Designing a nanobody against YcgZ

The target is the putative two-component-system connector protein YcgZ from Mixta, possibly one domain of it: MMQQQRWTPEAGCKPVQPYAMADSTIPTRQETLGQVVEDILRAGQSVNRKAICSRLLVKLDGAAGTEMETHYHGLLALVLGRE

The starting binder is a 126-residue nanobody: QVQLQESGGGLVQAGGSLRLSCAASERTFEFYVFGWFRQGPGKEREFAAAINSLDGSTYYADSVKGRFTISRDNDKNTVYLQMNSLKPDDTAVYYCAADVIDDDGDYYSESDFSYWGQGTQVTVSS

Co-folded model of the target and the binder:
């Protein structure tokens, strides 16, 4: 079995990371919120609803046109008490 | 990043009315609070009005309460400030501002808002 590892950055190419790009690989709400809270703590910031929502909004913007949009949108509604 | 663009400013006679608009570039407009601030000649910028886009709650400075009405159109990603019974003291540059909703925020301070438009001039002649 040959190992194929390319060093060049991928520009405009499909990702080679099947886990990250699989259509059925949507994280759970708990997984995403856990990662968000961890990121806030690593940045030395207080954990509160505004901090969580700010991070979710950045993720939502980066997920435009993907299946992750609905996931992040739902989390924002949850954190802001609309569910 | 939220980009804000104000419009609708101009010259109006005292007692007149004017409607300002603020178009936001944000797809998730509903998760933001929007505010209007104003800066008169030689004065510090001061709060005028705010609206929580999610639940529609509104907030007003005492100096404009009863004369100004803030509203939103989530479908157009636009906030409005209807200004009635205008006085010369309302002459100012009016700024649209925005931030992510904060349950603990009261929205009367510039520090509650991270995103700002460039402003639109309102001049009320006597």
């Amino acid at each position: 079995m040959m190992q194929q590892q390319r060093w060049t950055p991928e520009a405009g190419c499909k990702p080679v990371q099947p886990y990250a790009m699989a259509d059925s690989t949507i994280p759970t709400r708990q997984e995403t919120l856990g990662q968000v809270v961890e990121d806030i703590l690593r940045a030395g910031q207080s954990v509160n609803r505004k901090a969580i929502c700010s991070r979710l909004l950045v993720k939502l913007d980066g997920a435009a046109g993907t299946e992750m949009e609905t996931h992040y949108h739902g989390l924002l509604a949850l954190v802001l008490g609309r569910e | 990043q939220v980009q804000l663009q104000e419009s609708g400013g101009g010259l109006v006679q005292a007692g007149g009315s004017l409607r300002l608009s603020c178009a936001a570039s944000e797809r998730t407009f509903e998760f933001y609070v929007f505010g209007w601030f104003r800066q008169g000649p030689g004065k510090e910028r001061e709060f005028a009005a705010a609206i929580n886009s999610l639940d529609g709650s509104t907030y007003y400075a005492d100096s404009v309460k009863g004369r100004f009405t803030i509203s939103r159109d989530n479908d157009k990603n636009t906030v409005y400030l209807q200004m009635n019974s205008l006085k010369p003291d309302d002459t100012a540059v009016y700024y649209c501002a925005a931030d992510v909703i904060d349950d603990d925020g009261d929205y009367y301070s510039e520090s509650d808002f991270s995103y700002w438009g460039q402003g639109t001039q309102v001049t009320v002649s006597s």

The site is largely helical. Target Leu57, Leu60, Leu76 and Leu80 form a hydrophobic surface, bordered by acidic Asp61 and Glu69 and basic Arg49, Lys50 and Arg82. The nanobody's CDR1 loop meets the leucines and the acidic edge, CDR2 lies by target Leu80 and Arg82, and CDR3 reaches target Arg49, Lys50 and the nearby helix.

Numbering is sequential along each chain and follows no antibody scheme. Every structure and outcome here is predicted, and none has been measured. Each variant is made from the working design, the best so far, which is initially the starting nanobody.

1. The edits are Leu54→Gly in CDR2 and Val100→Thr in CDR3. Leu54 rests against target Leu80 and Arg82, and Val100 against target Cys53, Ser54 and Leu57. Predicted affinity falls relative to the working design. The complex cannot be modelled reliably. Both edits reduce hydrophobic surface, a plausible cost, but this variant cannot separate them.

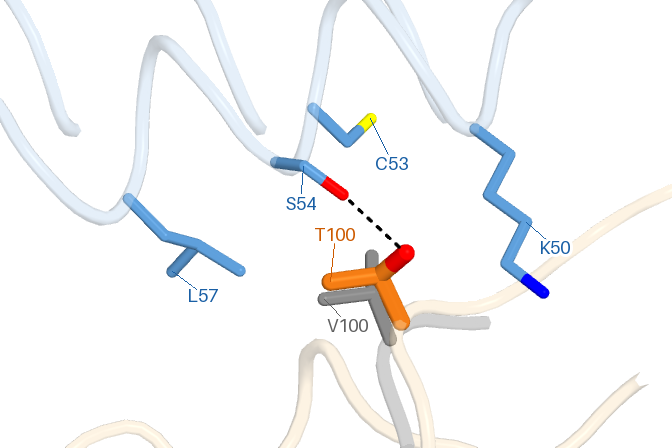
Val100→Thr, with the old side chain in gray, the new one in orange, and target Lys50, Cys53, Ser54 and Leu57 in blue. These views use one predicted model apiece and draw its polar contacts as dashes; a bond that most other predictions lack is treated as absent in the text.

2. Leu54→Ser and Val100→Pro alter the same contacts, around target Leu80 and Cys53 respectively. Against the working design, this variant loses on predicted affinity. No dependable binding geometry emerges. Serine offers little nonpolar surface, and proline may distort CDR3 by restricting its backbone.

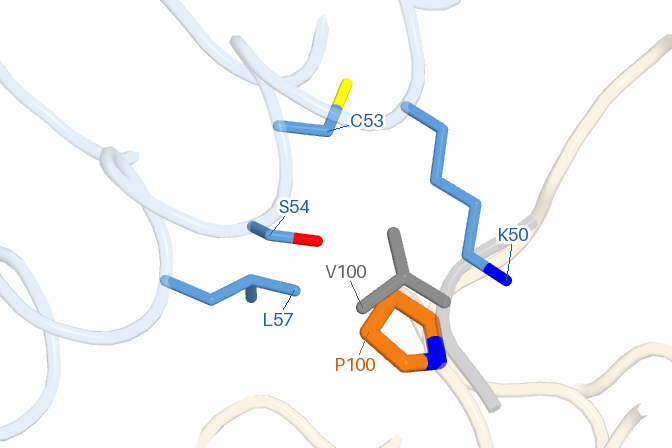
Val100→Pro beside target Lys50, Cys53, Ser54 and Leu57.

3. Asp99→Gln and Asp103→Tyr replace CDR3 residues that form salt bridges with target Lys50 and Arg49, respectively. In predicted binding, the variant is probably indistinguishable from the working design, and it is not kept. Gln99 only grazes target Lys50, while Tyr103 lies against target Leu80. Either the bridges contribute little or the new packing offsets their loss.

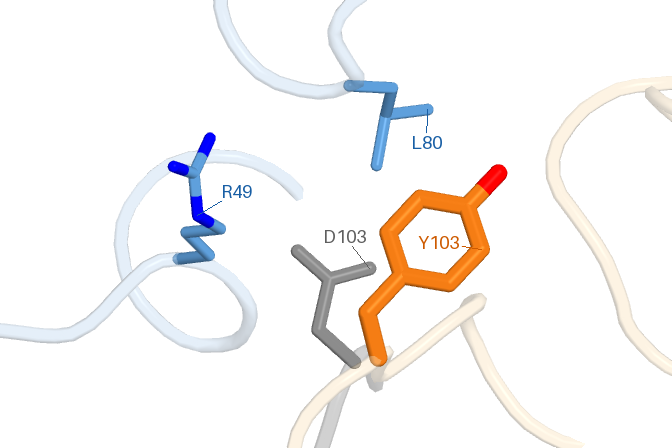
Asp103→Tyr with target Arg49 and Leu80.

4. Arg27→His changes a CDR1 residue that forms salt bridges with target Asp61 and Glu69 and a hydrogen bond to the backbone of target Leu60. The computed verdict is essentially unchanged binding, so the working design stands. His27 touches target Asp61 and hydrogen-bonds to it, which may compensate for the lost charge pairing.

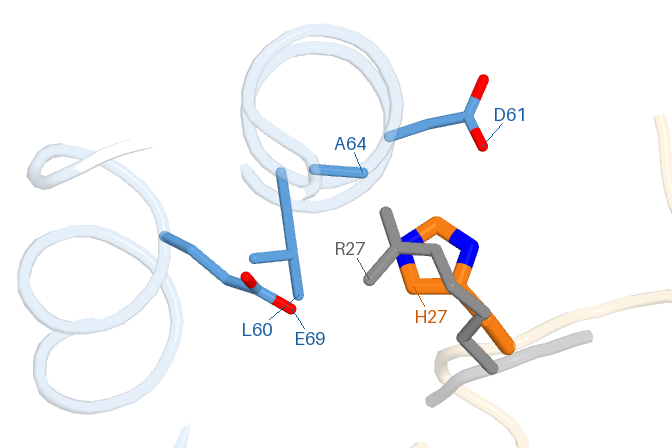
Arg27→His with target Leu60, Asp61, Ala64 and Glu69.

5. Leu54→Gly alone removes the side chain that meets target Leu80 and Arg82. As modelled, it probably makes no difference to binding, and it is not adopted. Gly54 only brushes target Arg82, but binder Glu30 and Phe31 gain contacts there, while binder Arg27 loses its bridge to target Asp61. The leucine appears dispensable, which casts suspicion on Val100→Thr in variant 1.

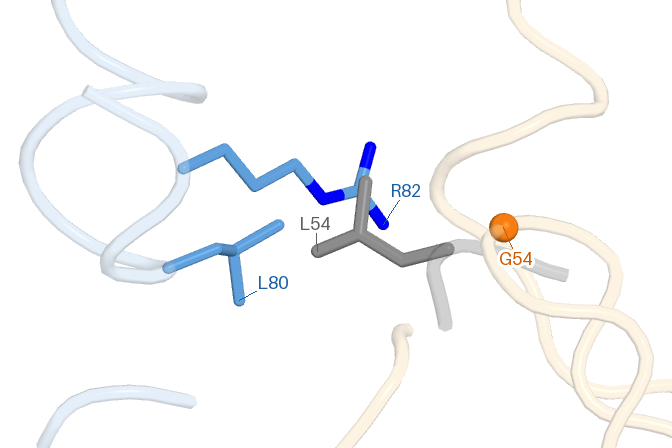
Leu54→Gly with target Leu80 and Arg82.

6. Leu54→Gln and Ile101→Tyr change residues that both touch target Leu80, with Leu54 also reaching target Arg82. From the prediction, it seems that this variant binds less strongly than the working design. Its placement on the target is uncertain. Since removing the leucine is tolerated, the cost may come from the added amide or the bulky tyrosine.

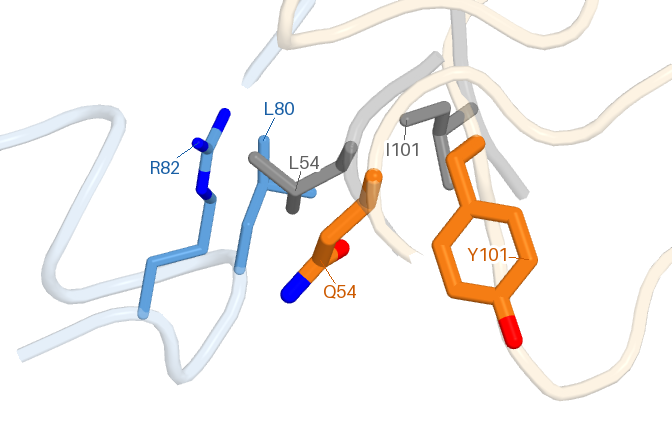
Leu54→Gln and Ile101→Tyr with target Leu80 and Arg82.

7. Leu54→Met changes the contact with target Leu80 and Arg82, and Asp99→Ala removes the carboxylate paired with target Lys50. Relative to the working design, computed affinity falls. There is no trustworthy model to explain why. The lost charge is a candidate, although variant 3 gives it up without a net cost.

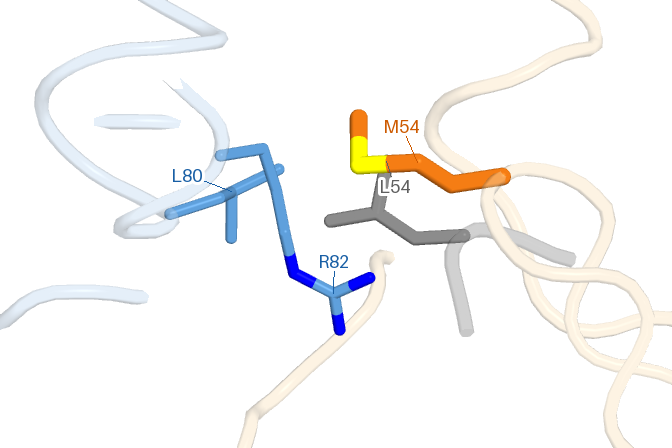
Leu54→Met with target Leu80 and Arg82.

8. Val100→Thr is now made alone, at the contact with target Cys53, Ser54 and Leu57. The variant loses to the working design on predicted affinity, and it cannot be placed with confidence. Threonine has nearly the shape of valine, with a hydroxyl replacing a methyl. The likely problem is therefore polarity: burying a hydroxyl is costly unless it finds a hydrogen-bond partner.

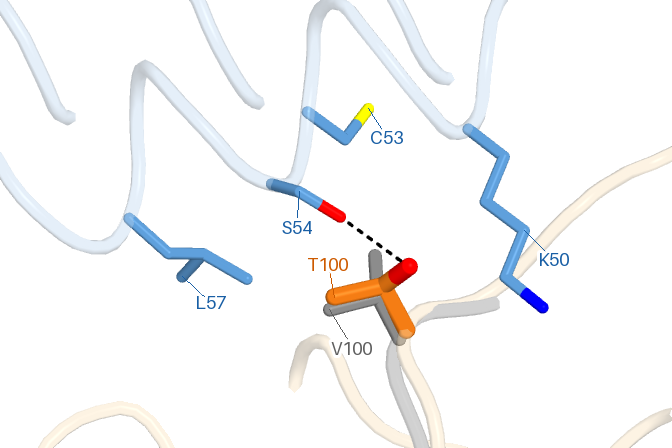
Val100→Thr with target Lys50, Cys53, Ser54 and Leu57.

9. Leu54→Arg replaces the leucine beside target Leu80 and Arg82, and Asp99→Tyr replaces the partner of target Lys50. Modelled binding is probably far looser than that of the working design. No reliable complex is found. Repulsion from target Arg82 and lost attraction to target Lys50 could both contribute, as could crowding by the tyrosine.

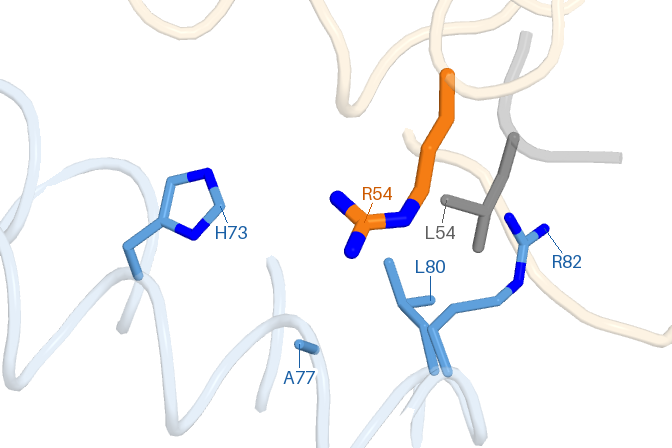
Leu54→Arg with target His73, Ala77, Leu80 and Arg82.

10. Tyr32→Leu changes a CDR1 residue lying against target Leu57. The verdict is greatly improved predicted binding, and this becomes the working design. Leu32 keeps that contact while its surroundings shift. Binder Val2 now meets target Leu57, and binder Gln1 and Glu30 gain backbone hydrogen bonds to target Asp61 and Arg82, respectively. Binder Thr28, Leu54 and Val100 lose their respective contacts with target Leu60, Leu80 and Leu57. The smaller, wholly nonpolar side chain may let the nanobody settle into a better overall fit.

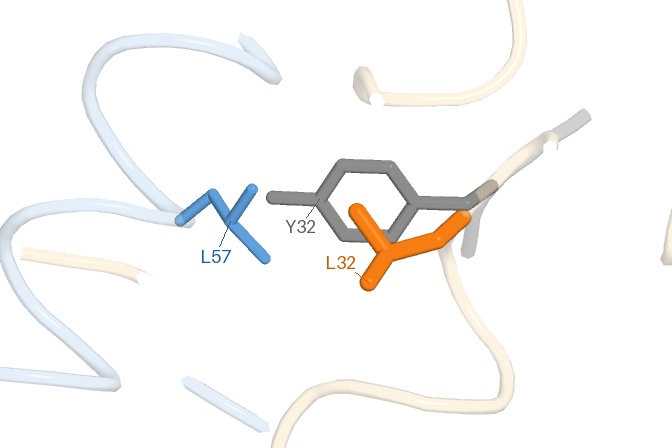
Tyr32→Leu with target Leu57.

11. Phe31→Tyr adds a hydroxyl to the CDR1 ring, which now sits among target Leu60, His73, Leu76, Ala77 and Leu80. By the prediction, the edit probably impairs binding. Tyr31 hydrogen-bonds to target His73, but binder Glu30 loses its hydrogen bonds to target His73 and Arg82. The hydroxyl seems to displace interactions worth more than its own.

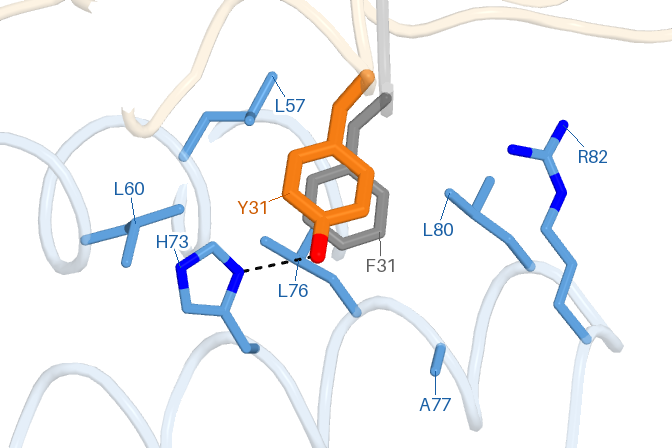
Phe31→Tyr with target Leu57, Leu60, His73, Leu76, Leu80 and Arg82.

12. Val100→Ala shortens the side chain against target Cys53 and Ser54, and Asp103→Lys reverses the charge paired with target Arg49. As computed, the variant seems to bind less strongly than the working design. Ala100 retains the valine's partners, though binder Tyr115 leaves target Leu57. Lys103 hydrogen-bonds to the backbone of target Leu80 but sits close to target Arg49. Charge repulsion and thinner packing are both plausible costs.

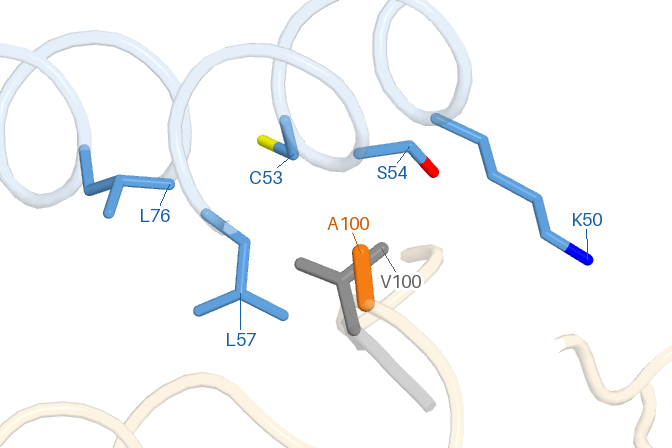
Val100→Ala with target Lys50, Cys53, Ser54, Leu57 and Leu76.

13. Val100→Arg and Ile101→Phe enlarge adjacent CDR3 residues. Val100 meets target Cys53 and Ser54, while Ile101 now only skims target Leu80 and Arg82. Predicted affinity falls sharply relative to the working design. The bound arrangement is unresolved, but a long cation near target Lys50 may fit poorly, and the phenyl ring may add crowding.

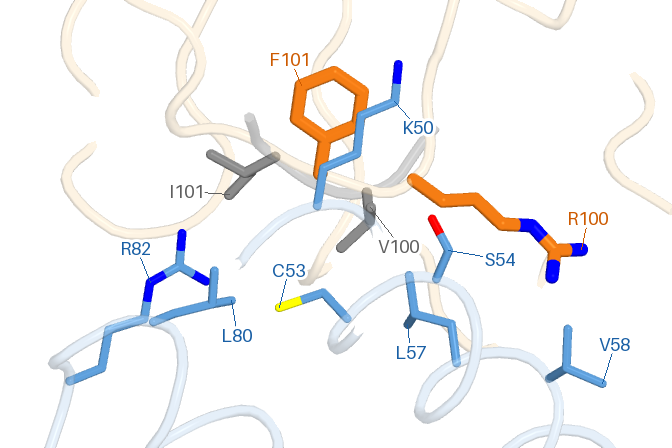
Val100→Arg and Ile101→Phe with target Lys50, Cys53, Ser54, Leu57, Leu80 and Arg82.

14. Glu30→Ser and Phe31→Leu shrink adjacent CDR1 residues. Glu30 hydrogen-bonds to target His73 and, through its backbone, to target Arg82, while Phe31 covers the patch around target Leu76. Against the working design, the variant loses heavily on computed affinity. It yields no credible bound structure. The glutamate's reach, the ring's broad surface, or both probably matter.

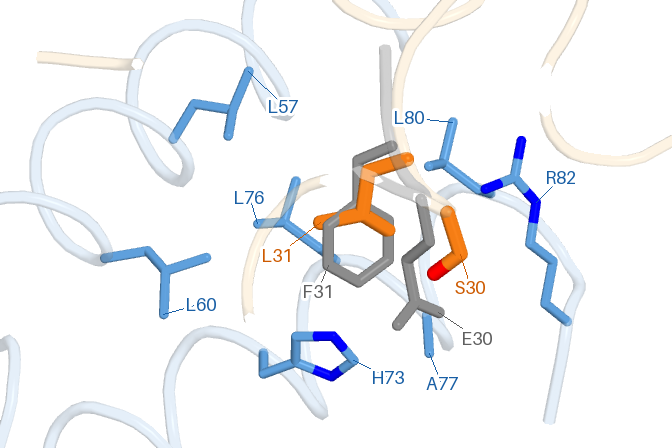
Glu30→Ser and Phe31→Leu with target Leu60, His73, Leu76, Leu80 and Arg82.

15. Ile101→Gln puts an amide where isoleucine lightly touches target Leu80 and Arg82. Predicted binding is probably looser than that of the working design. Gln101 gains a backbone hydrogen bond to target Arg82, but, among other shifts, binder Gln1, Val100 and Tyr115 lose their respective interactions with target Asp61, Ser54 and Leu57. Despite its slight direct contact, the isoleucine may help position CDR3.

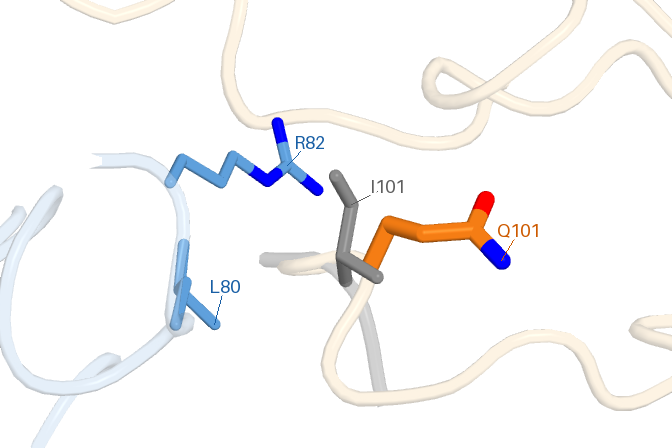
Ile101→Gln with target Leu80 and Arg82.

16. Arg27→His and Leu54→Gly are combined. In the working design, Arg27 lies against target Leu60 and Ala64 and pairs with target Glu69, while Leu54 touches target Arg82. The computed verdict is improved binding, and both edits are kept. His27 fits against the arginine's partners without the salt bridge, and Gly54 scarcely reaches target Arg82. Binder Val2 gains a backbone hydrogen bond to target Asp61, and binder Thr28 regains target Leu60. Smaller side chains may allow closer seating. Each edit is neutral alone in the starting nanobody, so the gain may depend on their pairing, on Leu32, or on both.

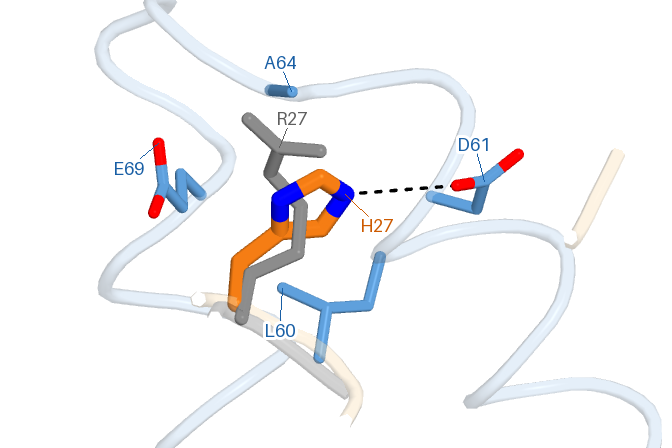
Arg27→His with target Leu60, Asp61, Ala64 and Glu69.

The best design overall carries Arg27→His, Tyr32→Leu and Leu54→Gly. It is predicted to bind far better than the start, and its interface is modelled with confidence.

Its sequence is: QVQLQESGGGLVQAGGSLRLSCAASEHTFEFLVFGWFRQGPGKEREFAAAINSGDGSTYYADSVKGRFTISRDNDKNTVYLQMNSLKPDDTAVYYCAADVIDDDGDYYSESDFSYWGQGTQVTVSS

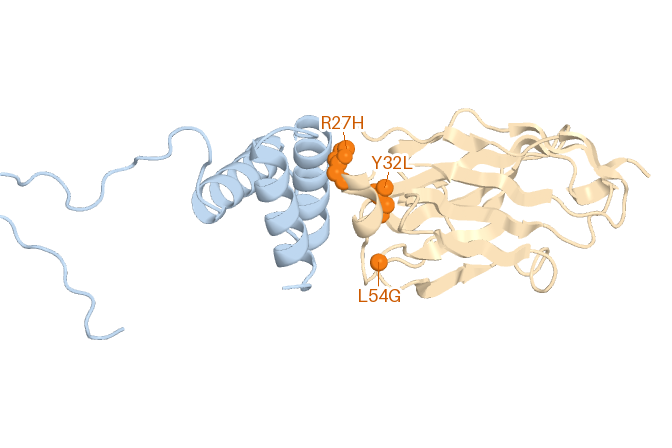
The whole final complex, with the target pale blue, the binder pale orange, and the side chains that differ from the start as orange spheres.

The predictions favor a binder that covers the target's leucine-rich surface with CDR1. The clearest gain comes from leucine in place of tyrosine at binder position 32, facing target Leu57 alongside binder Val2, Thr28 and Tyr115. Binder Phe31 suits the patch around target Leu76, with binder Glu30 hydrogen-bonding to target His73 and Arg82. The nanobody's N-terminal backbone engages target Asp61. In CDR3, compact nonpolar Val100 suits target Cys53 and Ser54, Ile101 is best retained, and Asp102 rests against target Lys50. Histidine at binder position 27 and glycine at 54 are favored as a pair with Leu32 present.

The predictions disfavor an added hydroxyl at binder position 31 or 100, and glutamine at 101. On the weaker evidence of paired edits, they also discourage shrinking positions 30 and 31 together, enlarging 100 and 101 together, and bringing positive charge near target Arg49, Lys50 or Arg82.